The target was KdsC from a Cloacimonadota bacterium, a 3-deoxy-D-manno-octulosonate 8-phosphate phosphatase. The site comprised an exposed β-strand edge and the neighbouring helices and loops, and the binder was a 63-residue miniprotein.

Target sequence: MRYMKYKFFLFDIDGVFTDGGLYYTNTSDVIRKFNVQDGLGIRLLMQTEIKPVIVTGKKSEAVARRMDTLGIELVYQNVRNKLAKIQEISRQFSVSLDEMIFMGDDWNDFPVLKKVGCALTVPASPKEIQKTCHYVTVKSGGNGAVREAIEWVLRKENLYASAVQKFLKHLKNHV

Starting binder sequence: RLTLVLSDDDDSPAAKLFKLRRFFARLASKNGGRFSPKSSDSKLFYRSLFRMMKRLEKEIKRQ

Folding the sequences together gives this model.
């Protein structure tokens, strides 16, 4: 029996990295709150061969800046049809949907969640969406759900110990 | 930091090409601080982005 090797870990932002809160201002900017624990989760993921990719329906400079601070190299914003985008990514990068992990939370994610090799969601998502997912986090969006999801995948794939060891070596080399 | 941000509604082919050229220019600039993933999958990731850039260059020249 062979384990499926995942190549891309794709994330929604609102309701996943965030609690879904949007703070409107007098400019075109919308403020989002991110959780530091999810940043550490991304750092662990980046010690593996699995590439983090952002696929979000909104356009946000705050998201772009946060992903840049995390070292995430690829962000798709203003995506109206997430399944079509995922299929485009699949062709562009030669990564099958079975080699993709997707973490999402709402109906616009549902077509993707039904087709990826590993589907993850958060407790606030509709129960029908939760039923299609391989894992539902205990922690809510914006409150560590992304870190929990990453760690669950890394443990399932027997990558967790190695990722932590590499992270600790990387931390030491910055002194 | 090195983040490529693509937006289907806001990015013409020329805007995508500009962003990809900037991405690879920044990646080349970081060669001395080598960020070396050890697998062929990481090489294929960057090759796929490079092919996207070259396809956009051809598309724009034919216009």
């Amino acid at each position: 029996m062979r384990y499926m090797k995942y190549k891309f870990f794709l994330f929604d932002i609102d309701g996943v990295f965030t609690d879904g809160g949007l703070y409107y201002t007098n400019t075109s900017d919308v403020i989002r709150k991110f959780n530091v624990q999810d940043g550490l989760g991304i750092r662990l993921l980046m010690q593996t061969e699995i590439k983090p990719v952002i696929v979000t329906g909104k356009k946000s400079e705050a998201v772009a800046r946060r992903m840049d601070t995390l070292g995430i190299e690829l962000v798709y914003q203003n995506v109206r049809n997430k399944l079509a985008k995922i299929q485009e990514i699949s062709r562009q990068f030669s990564v099958s949907l079975d080699e993709m992990i997707f973490m999402g939370d709402d109906w616009n994610d549902f077509p993707v969640l039904k087709k990826v090799g590993c589907a993850l969601t958060v407790p606030a998502s509709p129960k029908e969406i939760q039923k299609t997912c391989h894992y539902v986090t205990v922690k809510s969006g914006g409150n560590g759900a992304v870190r929990e999801a990453i760690e669950w995948v890394l443990r399932k794939e027997n990558l967790y110990a190695s990722a932590v060891q590499k992270f600790l070596k990387h931390l030491k080399n910055h002194v | 930091r090195l983040t490529l941000v693509l937006s289907d509604d806001d990015d013409s082919p020329a805007a995508k090409l500009f962003k990809l050229r900037r991405f690879f220019a920044r990646l080349a600039s970081k060669n001395g601080g080598r960020f070396s993933p050890k697998s062929s999958d990481s090489k294929l990731f960057y090759r796929s982005l490079f092919r996207m850039m070259k396809r956009l260059e051809k598309e724009i020249k034919r216009q």

All structures were modelled, and every effect on binding was inferred from a computational assessment of the predicted interface rather than measured. Each mutant was compared with the parent sequence, the best design up to that point, which changed only where stated. Mutated positions belong to the binder, and their contact partners to the target.

The first mutant changed Arg1 to Phe, Leu2 to Asn and Asp41 to Gly. Arg1 and the Leu2 backbone had contacted Asp68, and Asp41, in the second helix, had formed a salt bridge with Lys5. The ranking was essentially unchanged. Phe1 lay against Ala64 and Asp68, Asn2 kept the backbone hydrogen bond, and Gly41 bonded to Glu49, suggesting that the salt bridge was dispensable.

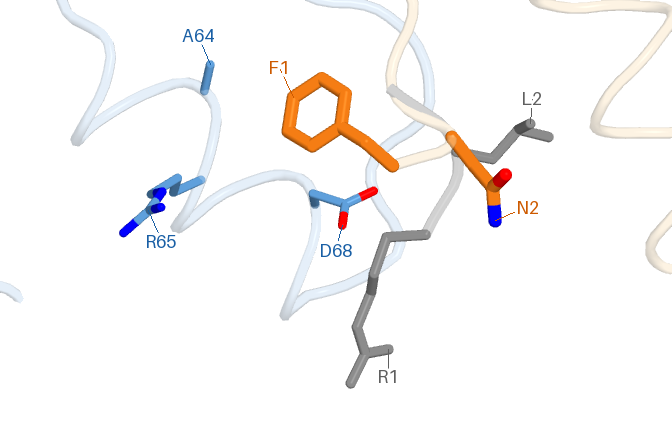
Arg1 to Phe and Leu2 to Asn near target Ala64, Arg65 and Asp68, with the old binder overlaid on the new pose (old side chains gray, new orange, target blue). Here and below, any dashes link polar atoms that lie close in one sampled model; some don't hold up in repeat predictions, and the text doesn't count them.

Phe23 to Tyr, Phe45 to His and Met52 to Arg came next. Phe23 had grazed Glu73, Met52 had rested on Gln92, and Phe45 had sat among Phe8, Lys51, Leu74 and Phe93. This mutant ranked far worse and could not be placed reliably. Polar histidine probably suited that largely hydrophobic pocket poorly, although the mutations were not separated.

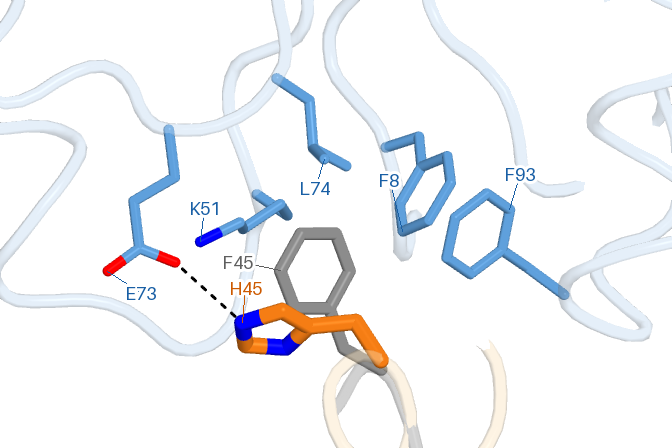
Phe45 to His, with target Phe8, Lys51, Glu73, Leu74 and Phe93.

Another mutant combined Leu4 to Val, Asp8 to Ile and Asp10 to Leu. Leu4, in the binder's strand, had paired with Glu73 and Val75 and touched Leu74, while the loop aspartates had formed salt bridges with Lys85 and Lys59, respectively. It ranked far worse, and no dependable binding mode emerged. Removing acids that faced lysines was one plausible cause, and shortening Leu4 another.

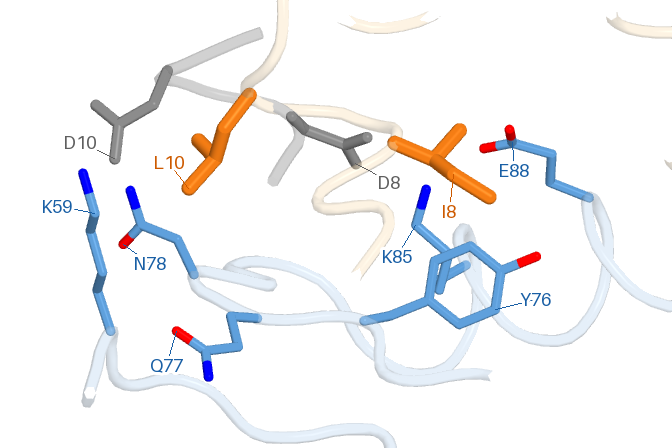
Asp8 to Ile and Asp10 to Leu overlaid on the earlier pose, near target Lys59, Asn78, Lys85 and Glu88.

Leu2 to Phe, Val5 to Ala and Asp8 to Glu altered residues that had contacted Asp68, Val75 and Gln77, and Lys85, respectively. The mutant ranked level with the parent sequence. Ala5 still reached Val75, and Glu8 kept the salt bridge while its backbone bonded to Gln77 and Asn78. Either acid apparently served at position 8.

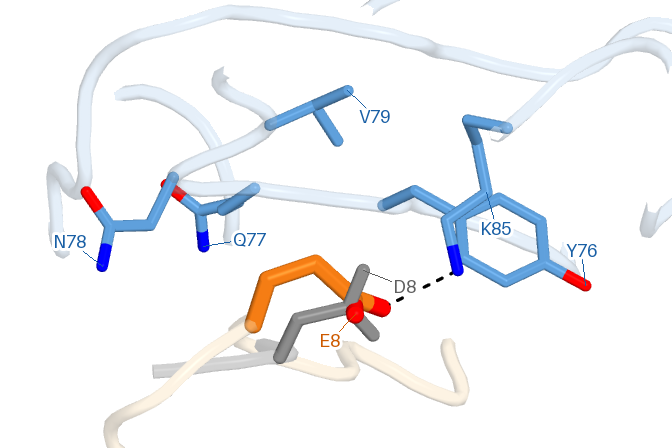
Asp8 to Glu, with target Gln77, Asn78 and Lys85.

Ser7 to Asn, Asp41 to Arg and Tyr46 to Phe were then combined. Ser7 had brushed Gln77 and Asn78, Asp41 had paired with Lys5, and Tyr46 had hydrogen-bonded to Glu73. The ranking hardly moved. Asn7 reached Lys59, Arg41 lay against Lys7 and Glu49, and Phe46 still leaned on Glu73, so the tyrosine hydroxyl seemed unnecessary.

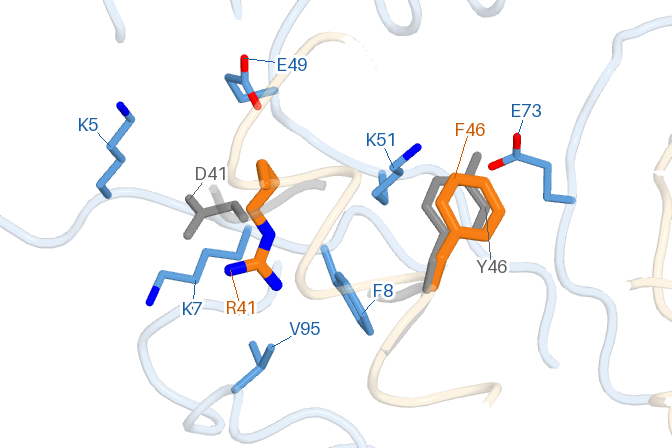
Asp41 to Arg and Tyr46 to Phe, with target Lys5, Lys7, Glu49 and Glu73.

Asp41 to His and Met52 to Ser replaced the acid beside Lys5 and Lys7 and the side chain resting on Gln92. Again the ranking held steady. His41 met Met4, Lys7 and Phe8, and Ser52 hydrogen-bonded to Gln92. Substitute contacts may have offset those lost.

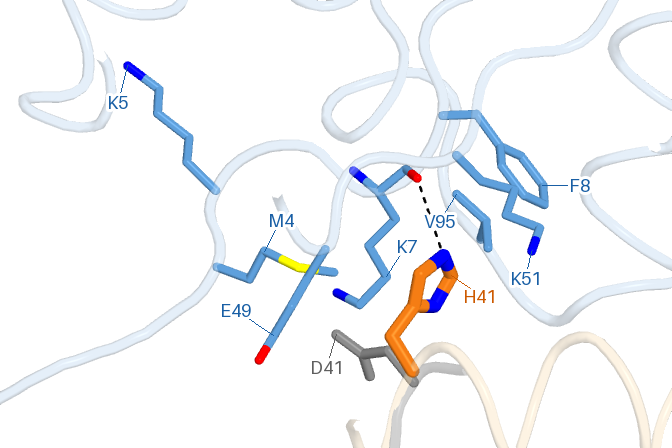
Asp41 to His, with target Met4, Lys5, Lys7 and Phe8.

Arg1 to Tyr accompanied Leu6 to Glu. Arg1 had touched Asp68, while Leu6 had paired through its backbone with Val75 and Gln77 and lain against Tyr76. The result ranked worse. The binder shifted, Tyr1 had no consistent partner, and Glu6 retained only a hydrogen bond to Gln77. A charge facing the aromatic Tyr76 probably disturbed the strand pairing.

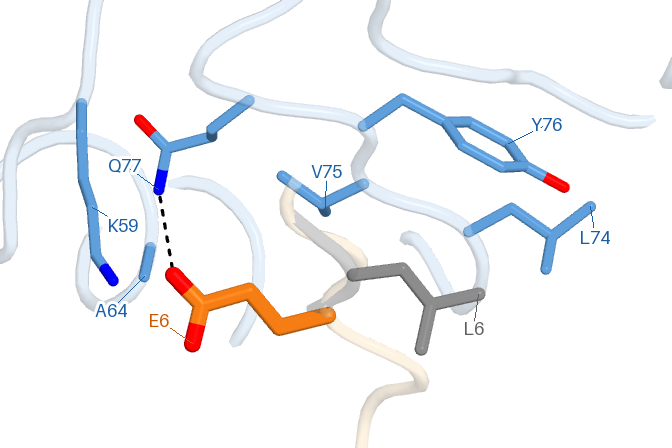
Leu6 to Glu, with target Val75, Tyr76 and Gln77.

In the second helix, Leu49 to Phe and Arg55 to Gln changed a contact with Phe93 and a hydrogen bond to Gln92. This pair ranked far worse. Phe49 reached both Leu74 and Phe93, but the binder's Phe45 lost Leu74, and Gln55 only skimmed Gln92. The added ring may have crowded Phe45, though the lost hydrogen bond could also have mattered.

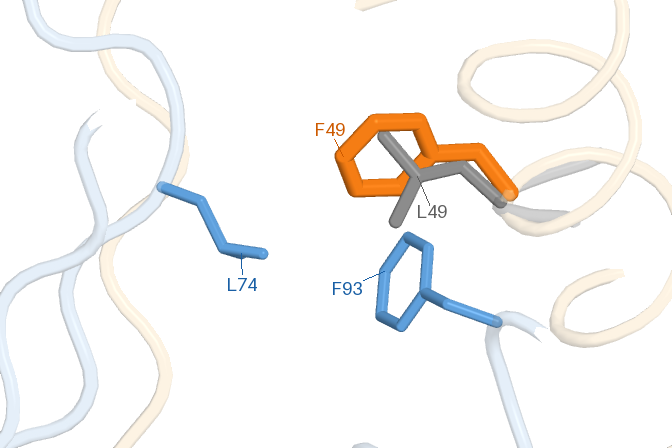
Leu49 to Phe, with target Leu74 and Phe93.

The next mutant carried Arg1 to Ser, Ser42 to Gln and Ser48 to Gly. Arg1 had touched Asp68 close to the target's Arg43, Ser42 had lacked a regular partner, and Ser48 had bonded to Gln92 and touched Phe93. It ranked better and became the parent sequence. Ser1 hydrogen-bonded to Asp68, Gln42 stayed free, and Gly48 made only slight contact. Relief of repulsion from Arg43 was possible, but earlier mutants lacking Arg1 had not improved, leaving the cause uncertain.

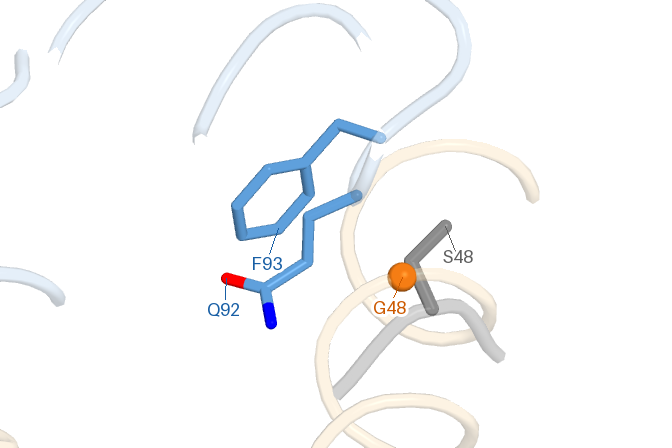
Ser48 to Gly, with target Gln92 and Phe93.

On this background, Leu4 to Ala, Asp8 to Glu and Asp10 to Glu altered the residues facing Leu74, Lys85 and Lys59, respectively. The mutant ranked far worse, with no credible placement on the target. Both charges were conserved and Glu8 had been tolerated before, so the truncation at position 4 or the longer acid at position 10 seemed the likelier cause.

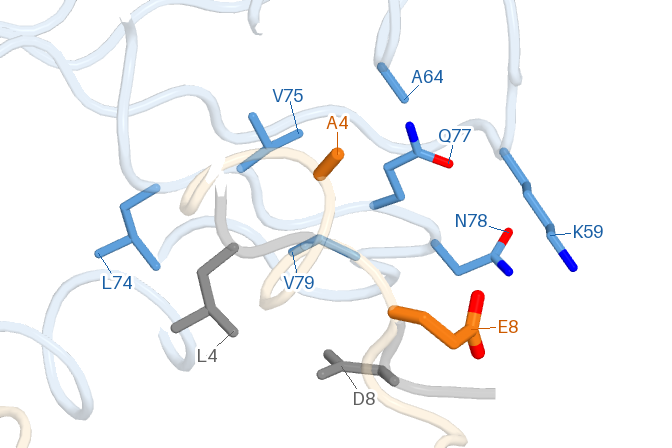
Asp8 to Glu and Leu4 to Ala overlaid on the earlier pose, near target Lys59, Leu74, Val75 and Gln77.

Leu2 to Lys, Leu6 to His and Gly48 to Lys followed. Leu2 and Gly48 had made only marginal contacts, whereas Leu6 had held the strand against Tyr76. The ranking was far worse. Lys2 touched Asp68, and Lys48 reached Phe93 and Ser94, but the binder moved, with its residues 5 and 7 taking up pairing to Val75. Like glutamate, His6 bonded to Gln77 and left Tyr76, suggesting that a polar residue here unsettled the strand register.

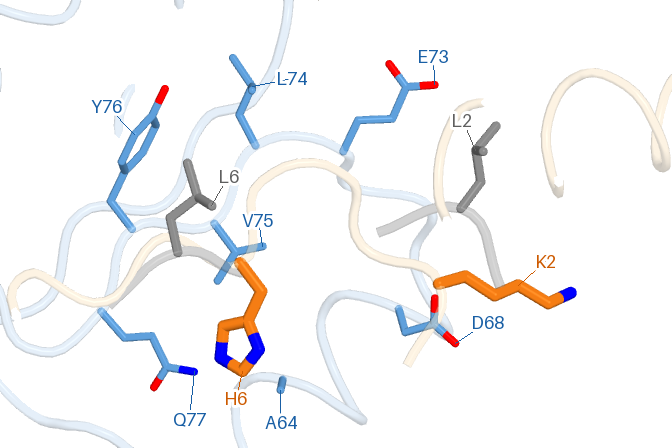
Leu6 to His and Leu2 to Lys, with target Asp68, Val75, Tyr76 and Gln77.

Leu2 to Pro was paired with Leu44 to Arg. Leu2 had lightly touched Asp68, Ile72 and Glu73, and Leu44 had rested on Lys7, Phe93 and Val95. Ranking better, this mutant became the parent sequence. Pro2 remained marginal, but the binder's Ser1 and Thr3 gained contacts with Glu73 and Ile72, respectively. Arg44 still touched Phe93 and Lys7, despite sharing the latter's charge. Proline may have stiffened the terminus usefully, though neither mutation was tested alone.

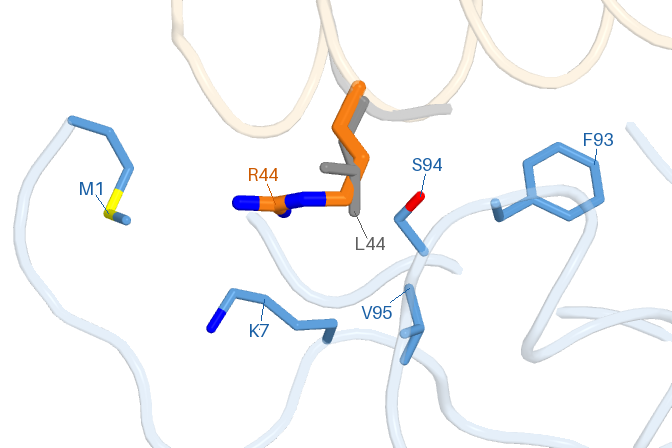
Leu44 to Arg, with target Lys7, Phe93, Ser94 and Val95.

Leu6 to Met, at the Tyr76 contact, came with Ala15 to Val and Lys30 to Glu, at first-helix positions with no lasting target partner. The combination ranked worse. Met6 preserved the pairing and the Tyr76 contact, and the other two stayed unengaged, yet the binder's Phe45 lost Phe8 and its Tyr46 lost Glu73. The effect may have been indirect, through the packing of the helices.

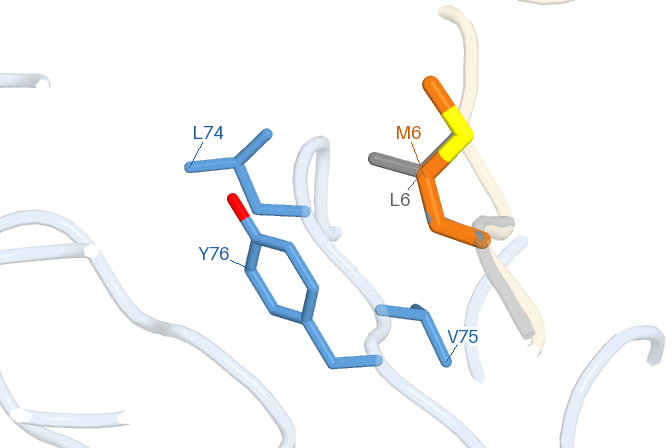
Leu6 to Met, with target Leu74, Val75 and Tyr76.

Leu4 to Ile, Arg44 to Lys and Tyr46 to Leu changed the residues touching Leu74, Lys7 and Phe93, and Glu73, respectively. This mutant also ranked worse. Ile4 kept its backbone pairing but lost Leu74, Lys44 turned to Ser94, and Leu46 disengaged. Since phenylalanine had been accepted at position 46, loss of the ring may have contributed.

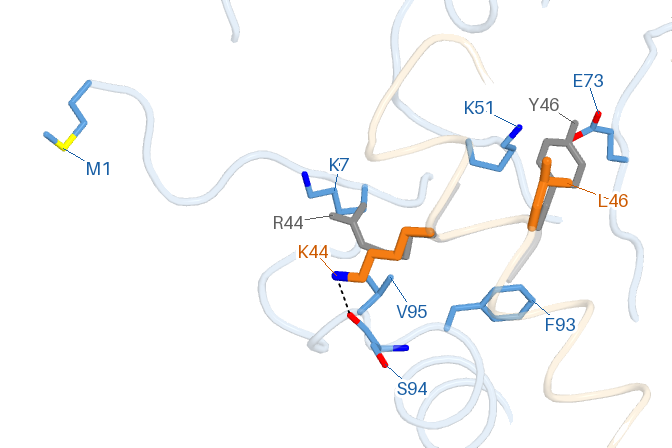
Arg44 to Lys and Tyr46 to Leu, with target Lys7, Glu73, Phe93 and Ser94.

Ser36 to Arg, at a loop position with no stable contact, was combined with Phe45 to Ile, in the pocket formed by Phe8, Lys51, Glu73, Leu74 and Phe93. The mutant ranked far worse. Arg36 found no partner, Ile45 fell short of Glu73 and Leu74, and the binder's Leu4 also lost Leu74. The smaller, branched side chain probably underfilled the pocket.

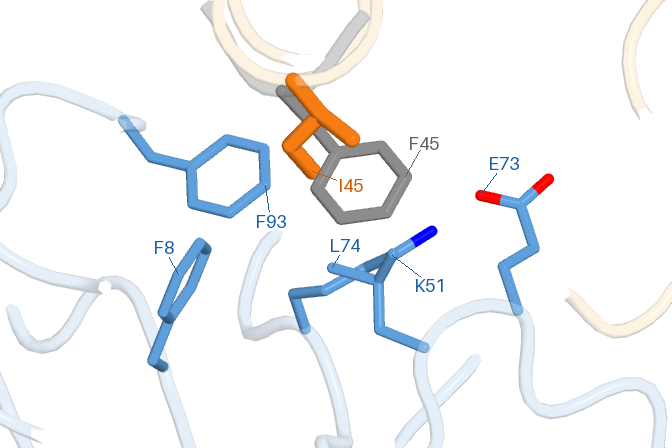
Phe45 to Ile, with target Phe8, Lys51, Glu73, Leu74 and Phe93.

Phe45 to Ile was also tested with Leu6 to Met, changing the pocket residue and the Tyr76 contact together. Once more the ranking was far worse. Met6 kept leucine's contacts, while Ile45 again missed Glu73 and Leu74. The same loss in two combinations pointed to position 45, where hydrophobicity alone seemed insufficient.

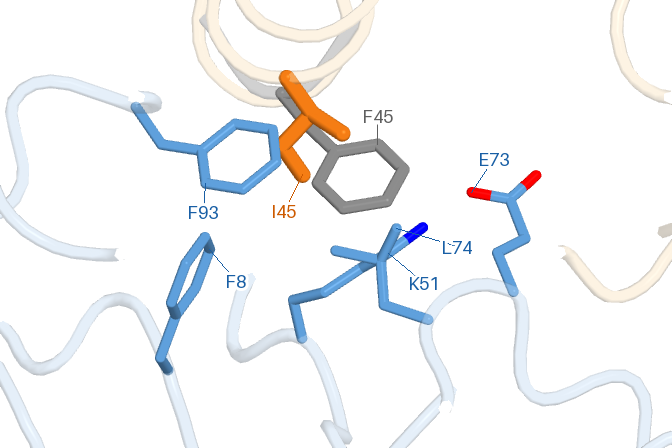
Phe45 to Ile in the mutant carrying Met6, with target Phe8, Leu74 and Phe93.

The best design overall carried Arg1 to Ser, Leu2 to Pro, Ser42 to Gln, Leu44 to Arg and Ser48 to Gly. It ranked better than the starting binder, and its interface was predicted with confidence.

Final binder sequence: SPTLVLSDDDDSPAAKLFKLRRFFARLASKNGGRFSPKSSDQKRFYRGLFRMMKRLEKEIKRQ

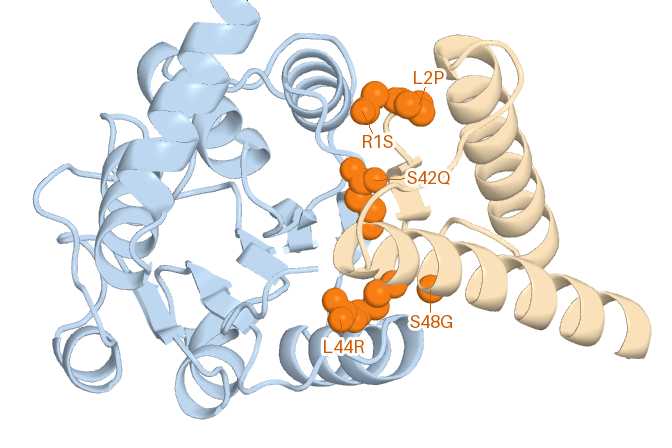
The final complex, with the target pale blue, the binder pale orange and side chains differing from the start as orange spheres.

Overall, the predictions favored a binder strand paired with target Glu73, Val75 and Gln77, with leucine at positions 4 and 6 facing Leu74 and Tyr76, preceded by Thr3 bonded to Asp68. They favored an acid at position 8 for Lys85, and aspartates at 9 and 10 for Arg80 and Lys59, although position 9 was never varied. On the second helix, the preferred arrangement placed Phe45 among target Phe8, Leu74 and Phe93, an aromatic residue at 46 against Glu73, Leu49 on Phe93 and Arg55 at Gln92. Binder positions 1, 2 and 41 accepted varied chemistry. Because mutations always came in groups, individual preferences remained inferences, but the predictions argued against polar residues at 6, smaller or polar residues at 45, changing Leu4 and Asp10 together, and added bulk at 49 combined with loss of Arg55.